# Recognizing a mixed polar and nonpolar surface on RecX

The site on regulatory protein RecX, from a candidate division WOR-3 bacterium, posed a problem of mixed chemistry. Aromatic and aliphatic side chains lay among amides and charged groups, so a binder had to cover nonpolar surface while accommodating the polar atoms beside it. All structures and effects described here were computed, and none was measured.

Target sequence: MKDPLKYAFNLLKFRFRTEKELRMRMKRKGFSEEEINSTLDLLRQKGYLNERLLAEELAEKYHSKGVSPRKIGGILRNLGVGNGVVDETLQTLEINEEALIKIVEKITCGSKKLDKRTLRRVMNKFAYLGYNAQETFDFLKKYGFELDFSEFSE

Starting minibinder: SMKDRIIEILHDALREAVKELKRKYAAIKDKDSDEAFSVKHSIIILEGVLESGNTNLELLIVLYEIIVLP

Predicted structure:
């Protein structure tokens, strides 16, 4: 494929892509820096690289699943979203506590009491969603989840 | 203080647990298994606590009980 604009446009037809990803893929395909820069400039000029819209759509998707604002920021930066746009997107995001409550209730089958195995599953799931151990511990206490280890209760 | 000494003992125990968990993770054949997921995220949890220098004694005891003790 010798046309850099056609190549880049074909990638965009599948899904939104960041400028960083397009540059990386175009370099890998063998296009020169000058070809890449002029292509990205044209795509930017015509509005095909709407970084803010991409960032907002991805952030909403992950946030609805309970992913932490901190991890969402990392995802956006890894896709090549500029730091200013990432900061803007994250500025008003809060932890989706409703989603997290539902996740914990699913693991505990509706119980407010967590044994060692269930607590470990919750801790692992929250770590996957981008929460550290202290954040998870504080969340469980805030919402009345009780650590019911027979050894501790004695 | 006694609390500070207990915290350091727990941090040392968690450091040793991380070493053991990393060996366990390396030995797991199916990295997509539930076991691999649990071991991987246990490592992430403990390394986060150790890197931050967390001193919450209750949390450290809970992590020791659920991750280090079988």
């Amino acid at each position: 494929m010798k046309d850099p604009l056609k190549y880049a446009f074909n990638l965009l037809k599948f899904r939104f892509r960041t400028e960083k990803e397009l540059r990386m893929r175009m370099k890998r395909k063998g296009f020169s820096e000058e070809e890449i820069n002029s292509t990205l400039d044209l795509l930017r000029q015509k509005g095909y690289l709407n970084e803010r819209l991409l960032a907002e759509e991805l952030a909403e998707k992950y946030h609805s699943k309970g992913v932490s604002p901190r991890k969402i920021g990392g995802i956006l930066r890894n896709l090549g979203v500029g730091n200013g746009v990432v900061d803007e997107t994250l500025q008003t995001l809060e932890i989706n506590e409703e989603a997290l409550i539902k996740i914990v209730e699913k693991i505990t089958c509706g119980s407010k009491k967590l044994d060692k195995r269930t607590l470990r599953r919750v801790m692992n799931k929250f770590a996957y969603l981008g929460y550290n151990a202290q954040e998870t511990f504080d969340f469980l206490k805030k919402y009345g989840f009780e650590l019911d280890f027979s050894e501790f209760s004695e | 203080s006694m609390k500070d000494r207990i915290i350091e003992i727990l941090h040392d125990a968690l450091r040793e647990a991380v070493k053991e968990l990393k060996r366990k993770y390396a030995a797991i054949k199916d990295k997509d298994s539930d076991e691999a997921f649990s071991v991987k995220h246990s490592i992430i949890i403990l390394e986060g606590v150790l890197e931050s220098g967390n001193t919450n004694l209750e949390l450290l005891i809970v992590l020791y009980e659920i991750i280090v003790l079988p």

Residues numbered up to 70 belong to the binder, and all higher numbers to RecX. Each mutant was built on and compared with the reference, the best design up to that point.

## The nonpolar faces of helices 2 and 3

Phe37→His + Leu59→Val was predicted to destabilize the complex greatly, and no reliable binding mode emerged. Phe37 had rested against the target's Asn124 and Tyr128, and Leu59 against Ala133, Gln134 and Phe137. A more polar ring and a shorter branch may each have covered these surfaces less well.

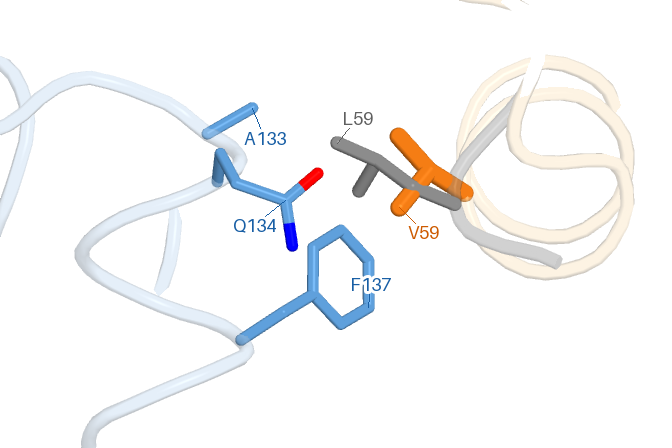
Leu59→Val beside Ala133, Gln134 and Phe137, with the old side chain gray, the new one orange and target residues blue. Throughout, dashed lines are the polar contacts of just the one model drawn; a bond that most other predictions lack is treated as absent in the text.

Phe37→Leu + Val62→Leu gave a large predicted loss, again without a dependable pose. Both positions stayed nonpolar, which suggested that shape mattered: the ring beside Tyr128 was gone, and a longer side chain replaced the valine that had met Leu147.

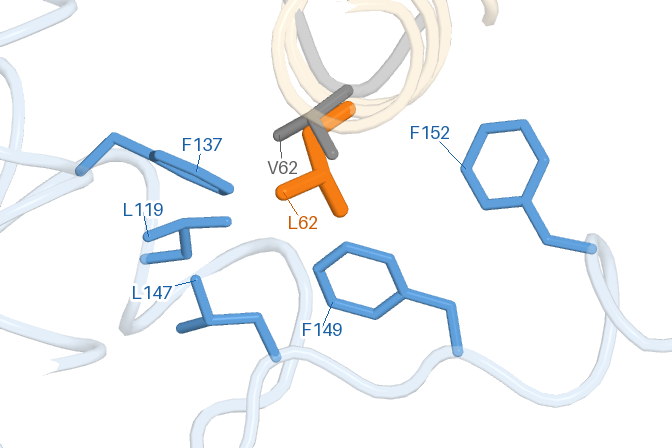
Val62→Leu among the target's Leu119, Phe137, Leu147, Phe149 and Phe152.

For Ser42→Trp + Leu59→Glu, the predicted loss was severe and the binder's placement uncertain. A bulky indole replaced the hydroxyl that had hydrogen-bonded to Arg120, while a carboxylate took a largely nonpolar site beside Phe137. Either could have been responsible.

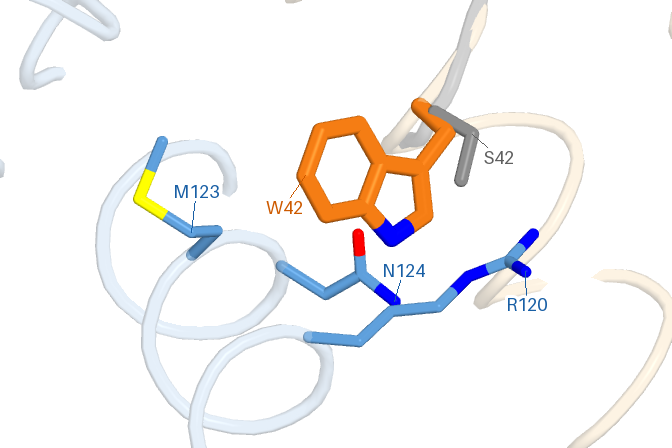
Ser42→Trp, overlaid on the reference pose, with the target's Arg120, Met123 and Asn124.

## The serines of helix 2

Ser38→Gln + Ser42→Gln was predicted to destabilize the complex strongly, leaving no trustworthy pose. The serines had hydrogen-bonded to Asn124 and Arg120, respectively. Glutamine can make such bonds too, but its reach may have been excessive here.

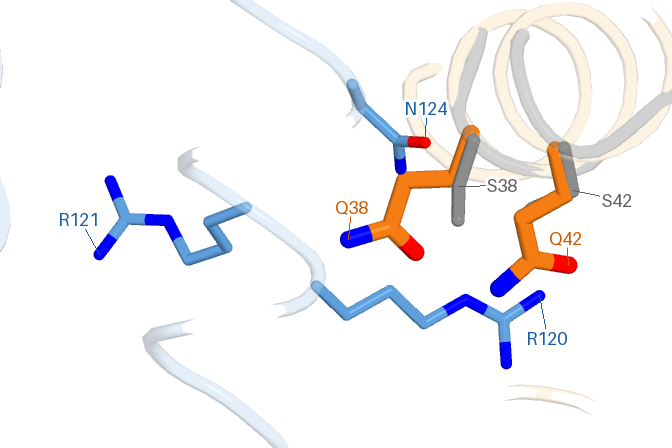
Ser38→Gln + Ser42→Gln, overlaid on the reference pose, near the target's Arg120, Arg121 and Asn124.

## Helix 3 and the neighboring residues

A large predicted loss followed Leu59→Val + Ile66→Val, which could not be placed reliably. Ile66 had lain against Lys116, Leu119, Arg120 and Phe149, with a backbone hydrogen bond to Arg120. Each mutation removed a carbon, plausibly loosening the fit along helix 3.

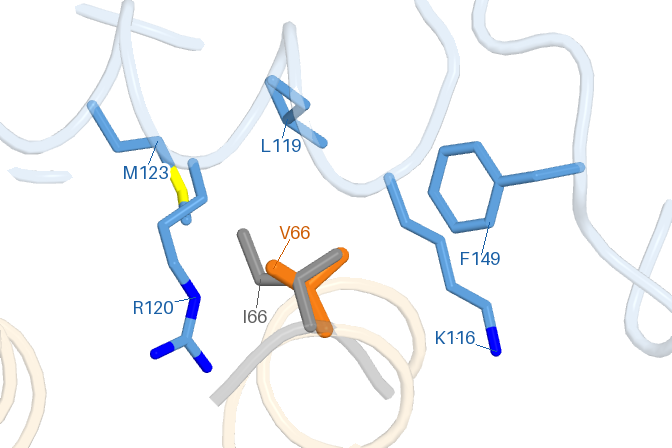
Ile66→Val with the target's Lys116, Leu119, Arg120, Met123 and Phe149.

Glu65→Gln + Ile66→Thr was also predicted to destabilize the complex greatly. Gln65 touched Phe149 and Phe152 but lacked the glutamate's salt bridge to Lys116. Thr66 met Arg120 and Met123, giving up the backbone hydrogen bond and the contacts with Lys116, Leu119 and Phe149. The binder's Leu63 and Ile67 reached Met123, apparently without making up for this. A small polar residue at 66 probably suited the nonpolar patch poorly.

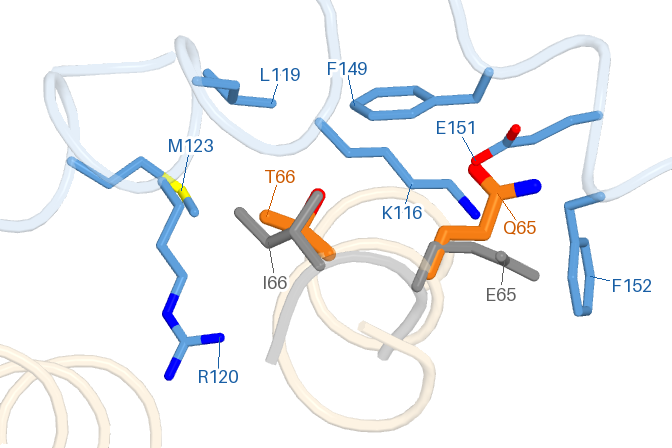
Glu65→Gln + Ile66→Thr with the target's Lys116, Leu119, Arg120, Met123, Phe149, Glu151 and Phe152.

Ile45→Leu + Leu59→Phe produced a heavy predicted loss and no credible pose. Ile45 had fitted against Met123 and Ala127. Altered branching there, or a rigid ring in place of leucine beside Phe137, may have spoiled the fit.

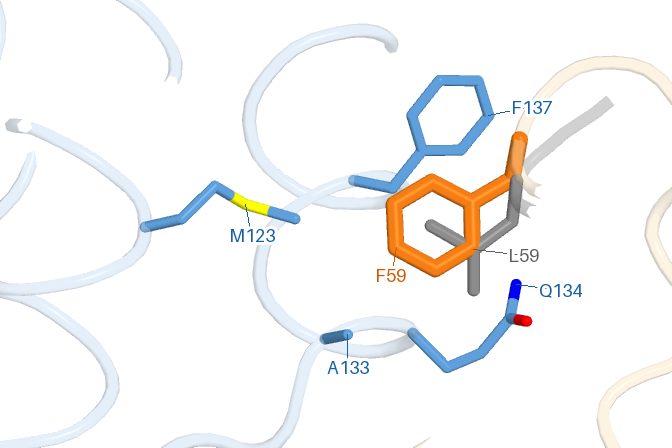
Leu59→Phe beside the target's Met123, Ala133, Gln134 and Phe137.

## Hydrogen bonds to Gln134 and Asn124

With Asn54→Asp + Asn56→Tyr, the predicted loss was large and the binding mode unresolved. Both loop asparagines had hydrogen-bonded to Gln134. Asp54 lacked the amide's donor group, and Tyr56 was far bulkier, so either might have disturbed that arrangement.

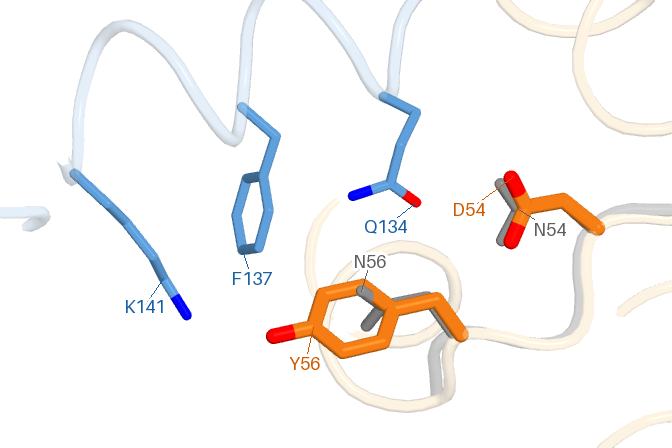
Asn54→Asp + Asn56→Tyr, overlaid on the reference pose, near the target's Gln134, Phe137 and Lys141.

Ser38→Asp + Asn56→Asp was predicted to stabilize the complex and became the reference. Asp38 kept the hydrogen bond to Asn124. Asp56 kept the one to Gln134 and also packed against it, despite the like charge of Asp138 nearby. Ile45 gained contact with Asn124, whereas Ile61 and Glu65 left Phe152 and the Glu65 salt bridge to Lys116 disappeared. Short carboxylates may have been better acceptors for the target's amides, although neither mutation was tested alone.

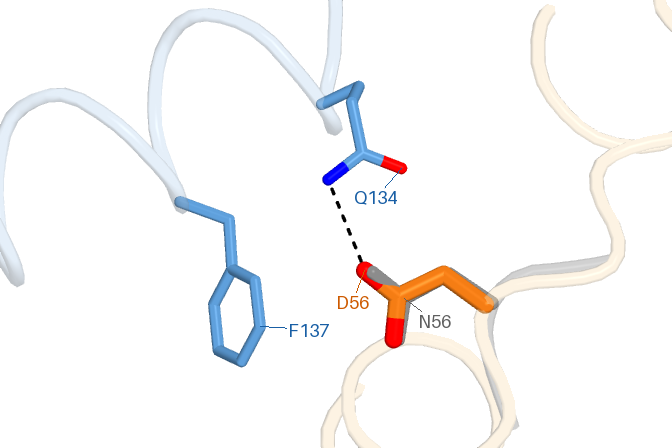
Asn56→Asp beside the target's Gln134 and Phe137.

## Acidic side chains and position 63

Glu58→Asp + Glu65→His left predicted stability essentially unchanged, and the reference was retained. Asp58 still touched Phe137 but lost the salt bridge to Lys141. Glu65 had leaned on Phe149, whereas His65 only grazed Lys116 and Phe152, and Val62 lost contact with Leu147. The contacts did not explain why this cost so little.

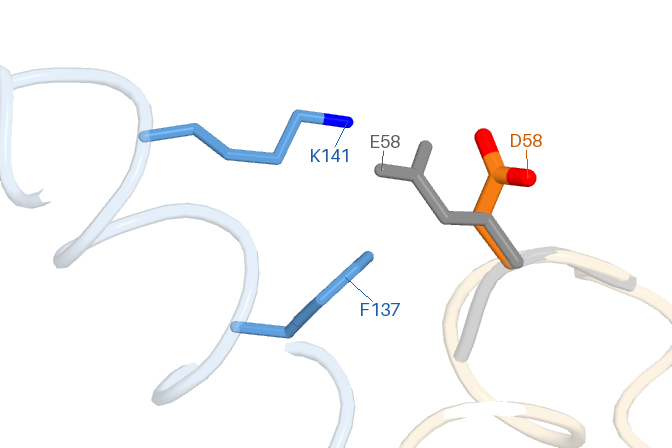
Glu58→Asp with the target's Phe137 and Lys141.

Glu58→Met + Leu63→Ser brought a large predicted loss, with no dependable pose. Methionine could not pair with Lys141, but the preceding mutant had tolerated losing that bridge. Leu63 had only brushed Met123 and Ala133, so a polar replacement might instead have harmed the binder's own packing.

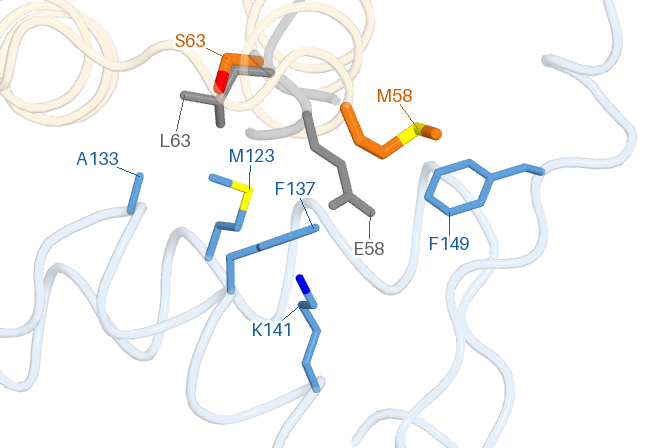
Glu58→Met + Leu63→Ser with the target's Met123, Ala133, Phe137, Lys141 and Phe149.

Asp38→Glu + Leu63→Ala was predicted to destabilize the complex severely, and its pose was likewise uncertain. Like the earlier glutamine, Glu38 may have been too long for the hydrogen bond to Asn124. Truncating Leu63 was an equally possible cause.

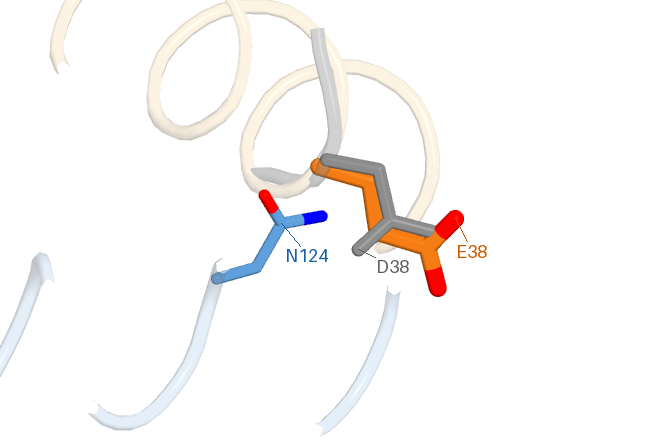
Asp38→Glu, overlaid on the reference pose, beside the target's Asn124.

## The end of helix 3 and the preceding loop

Leu14→Phe + Glu65→Ile yielded a predicted gain, and both mutations passed into the reference. Where Glu65 had met Phe149, Ile65 packed against Lys116, Phe149 and Phe152 and made a backbone hydrogen bond to Lys116. Ile66 added contact with Met123, and Pro70 formed a backbone hydrogen bond to Lys116. An aliphatic side chain plausibly suited the aromatic rings and the lysine's hydrocarbon stem. Neither residue at 14 touched RecX consistently, though an indirect contribution remained possible.

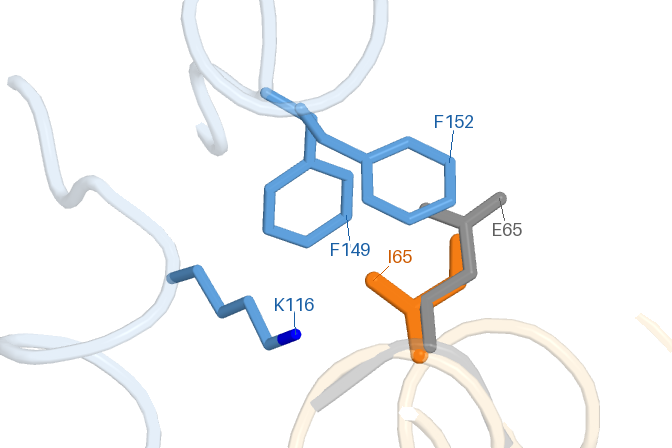
Glu65→Ile against the target's Lys116, Phe149 and Phe152.

Asn54→Leu + Leu63→Met was predicted to destabilize the complex greatly. Leu54 scarcely reached Gln134, and both its predecessor's hydrogen bond and that of Asp56 vanished. Met63 settled against Ala133, where leucine had made only glancing contact. Leaving the target's amide without its loop partners seemed the likelier cause.

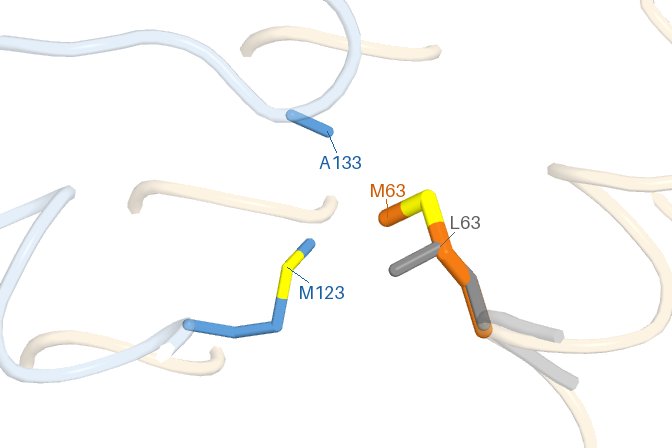
Leu63→Met near the target's Met123 and Ala133.

## Position 41 and the outlying surface

Asp32→Glu + His41→Tyr had no appreciable predicted effect and was not kept. Tyr41 covered Asn124, Ala127 and Tyr128 just as histidine had, suggesting that either ring would serve. Position 32 made no lasting contact with RecX, and a new salt bridge from Asp38 to Arg120 brought no net benefit.

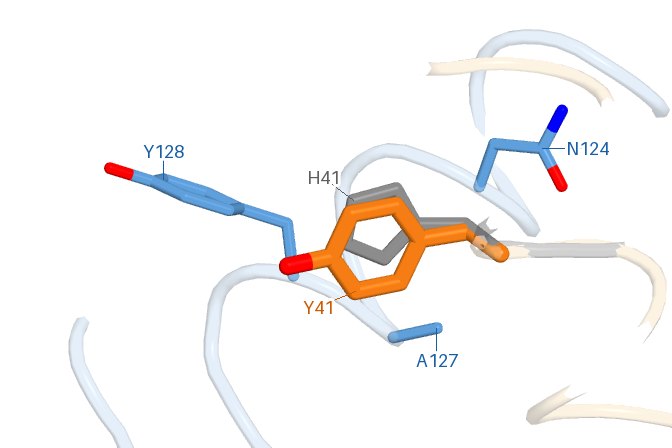
His41→Tyr against the target's Asn124, Ala127 and Tyr128.

His41→Tyr + Ser42→Ala was similarly neutral in the prediction, so the reference stood. The tyrosine contacts and the Asp38 salt bridge recurred. Ser42 by then only skimmed Asn124, and alanine lightly touched both it and Arg120, so the hydroxyl appeared dispensable.

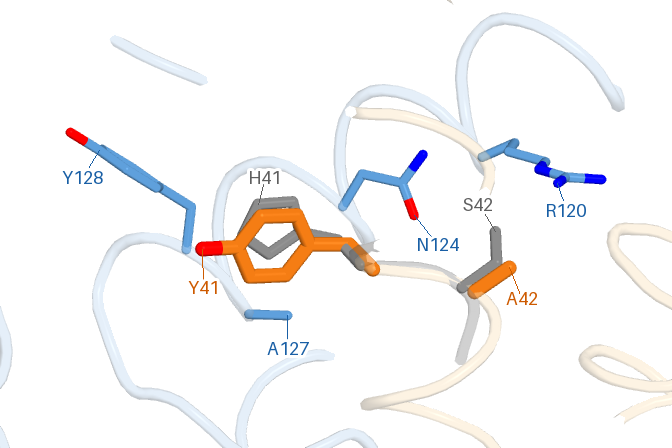
His41→Tyr + Ser42→Ala with the target's Arg120, Asn124, Ala127 and Tyr128.

Asp4→Glu + Lys29→Glu gave neither a predicted gain nor a loss and was not adopted. Neither position engaged RecX steadily before or after, consistent with tolerance even of a charge reversal.

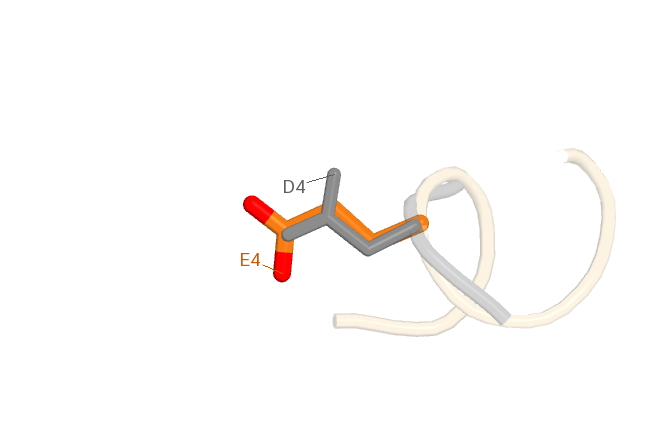
Asp4→Glu, with no target residue close enough to be drawn.

## The assembled interface

The best design carried Leu14→Phe + Ser38→Asp + Asn56→Asp + Glu65→Ile. It showed a large predicted gain over the starting binder, with a confidently modelled interface.

Final sequence: SMKDRIIEILHDAFREAVKELKRKYAAIKDKDSDEAFDVKHSIIILEGVLESGNTDLELLIVLYIIIVLP

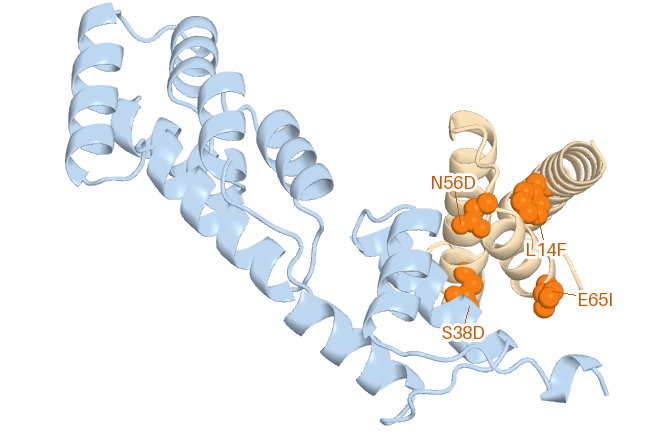
The final complex, with the target pale blue, the binder pale orange and side chains that differ from the start as orange spheres.

The predictions favored closely fitted nonpolar side chains on both helices, although paired mutations left individual contributions uncertain. On helix 2, Phe37 and a ring at 41, either His or Tyr, covered the target's Asn124 and Tyr128, while Ile45 met Met123 and Ala127. On helix 3, Leu59 and Val62 lay against Phe137, and Ile65 and Ile66 filled the region around Lys116 and Phe149.

Among polar groups, the predictions favored Asn54 and Asp56 as hydrogen-bond partners for the target's Gln134, and short side chains at 38 and 42, although neither of those two was a steady contact in the final model. An acid at 58 suited the site, but its salt bridge to Lys141 appeared optional. The changes to avoid were those that accompanied large predicted losses: replacing Phe37 or Asn54, placing long side chains at 38 or 42 or a bulky one at 56, and altering the size, branching or polarity of the aliphatic residues at 45, 59, 62, 63 and 66.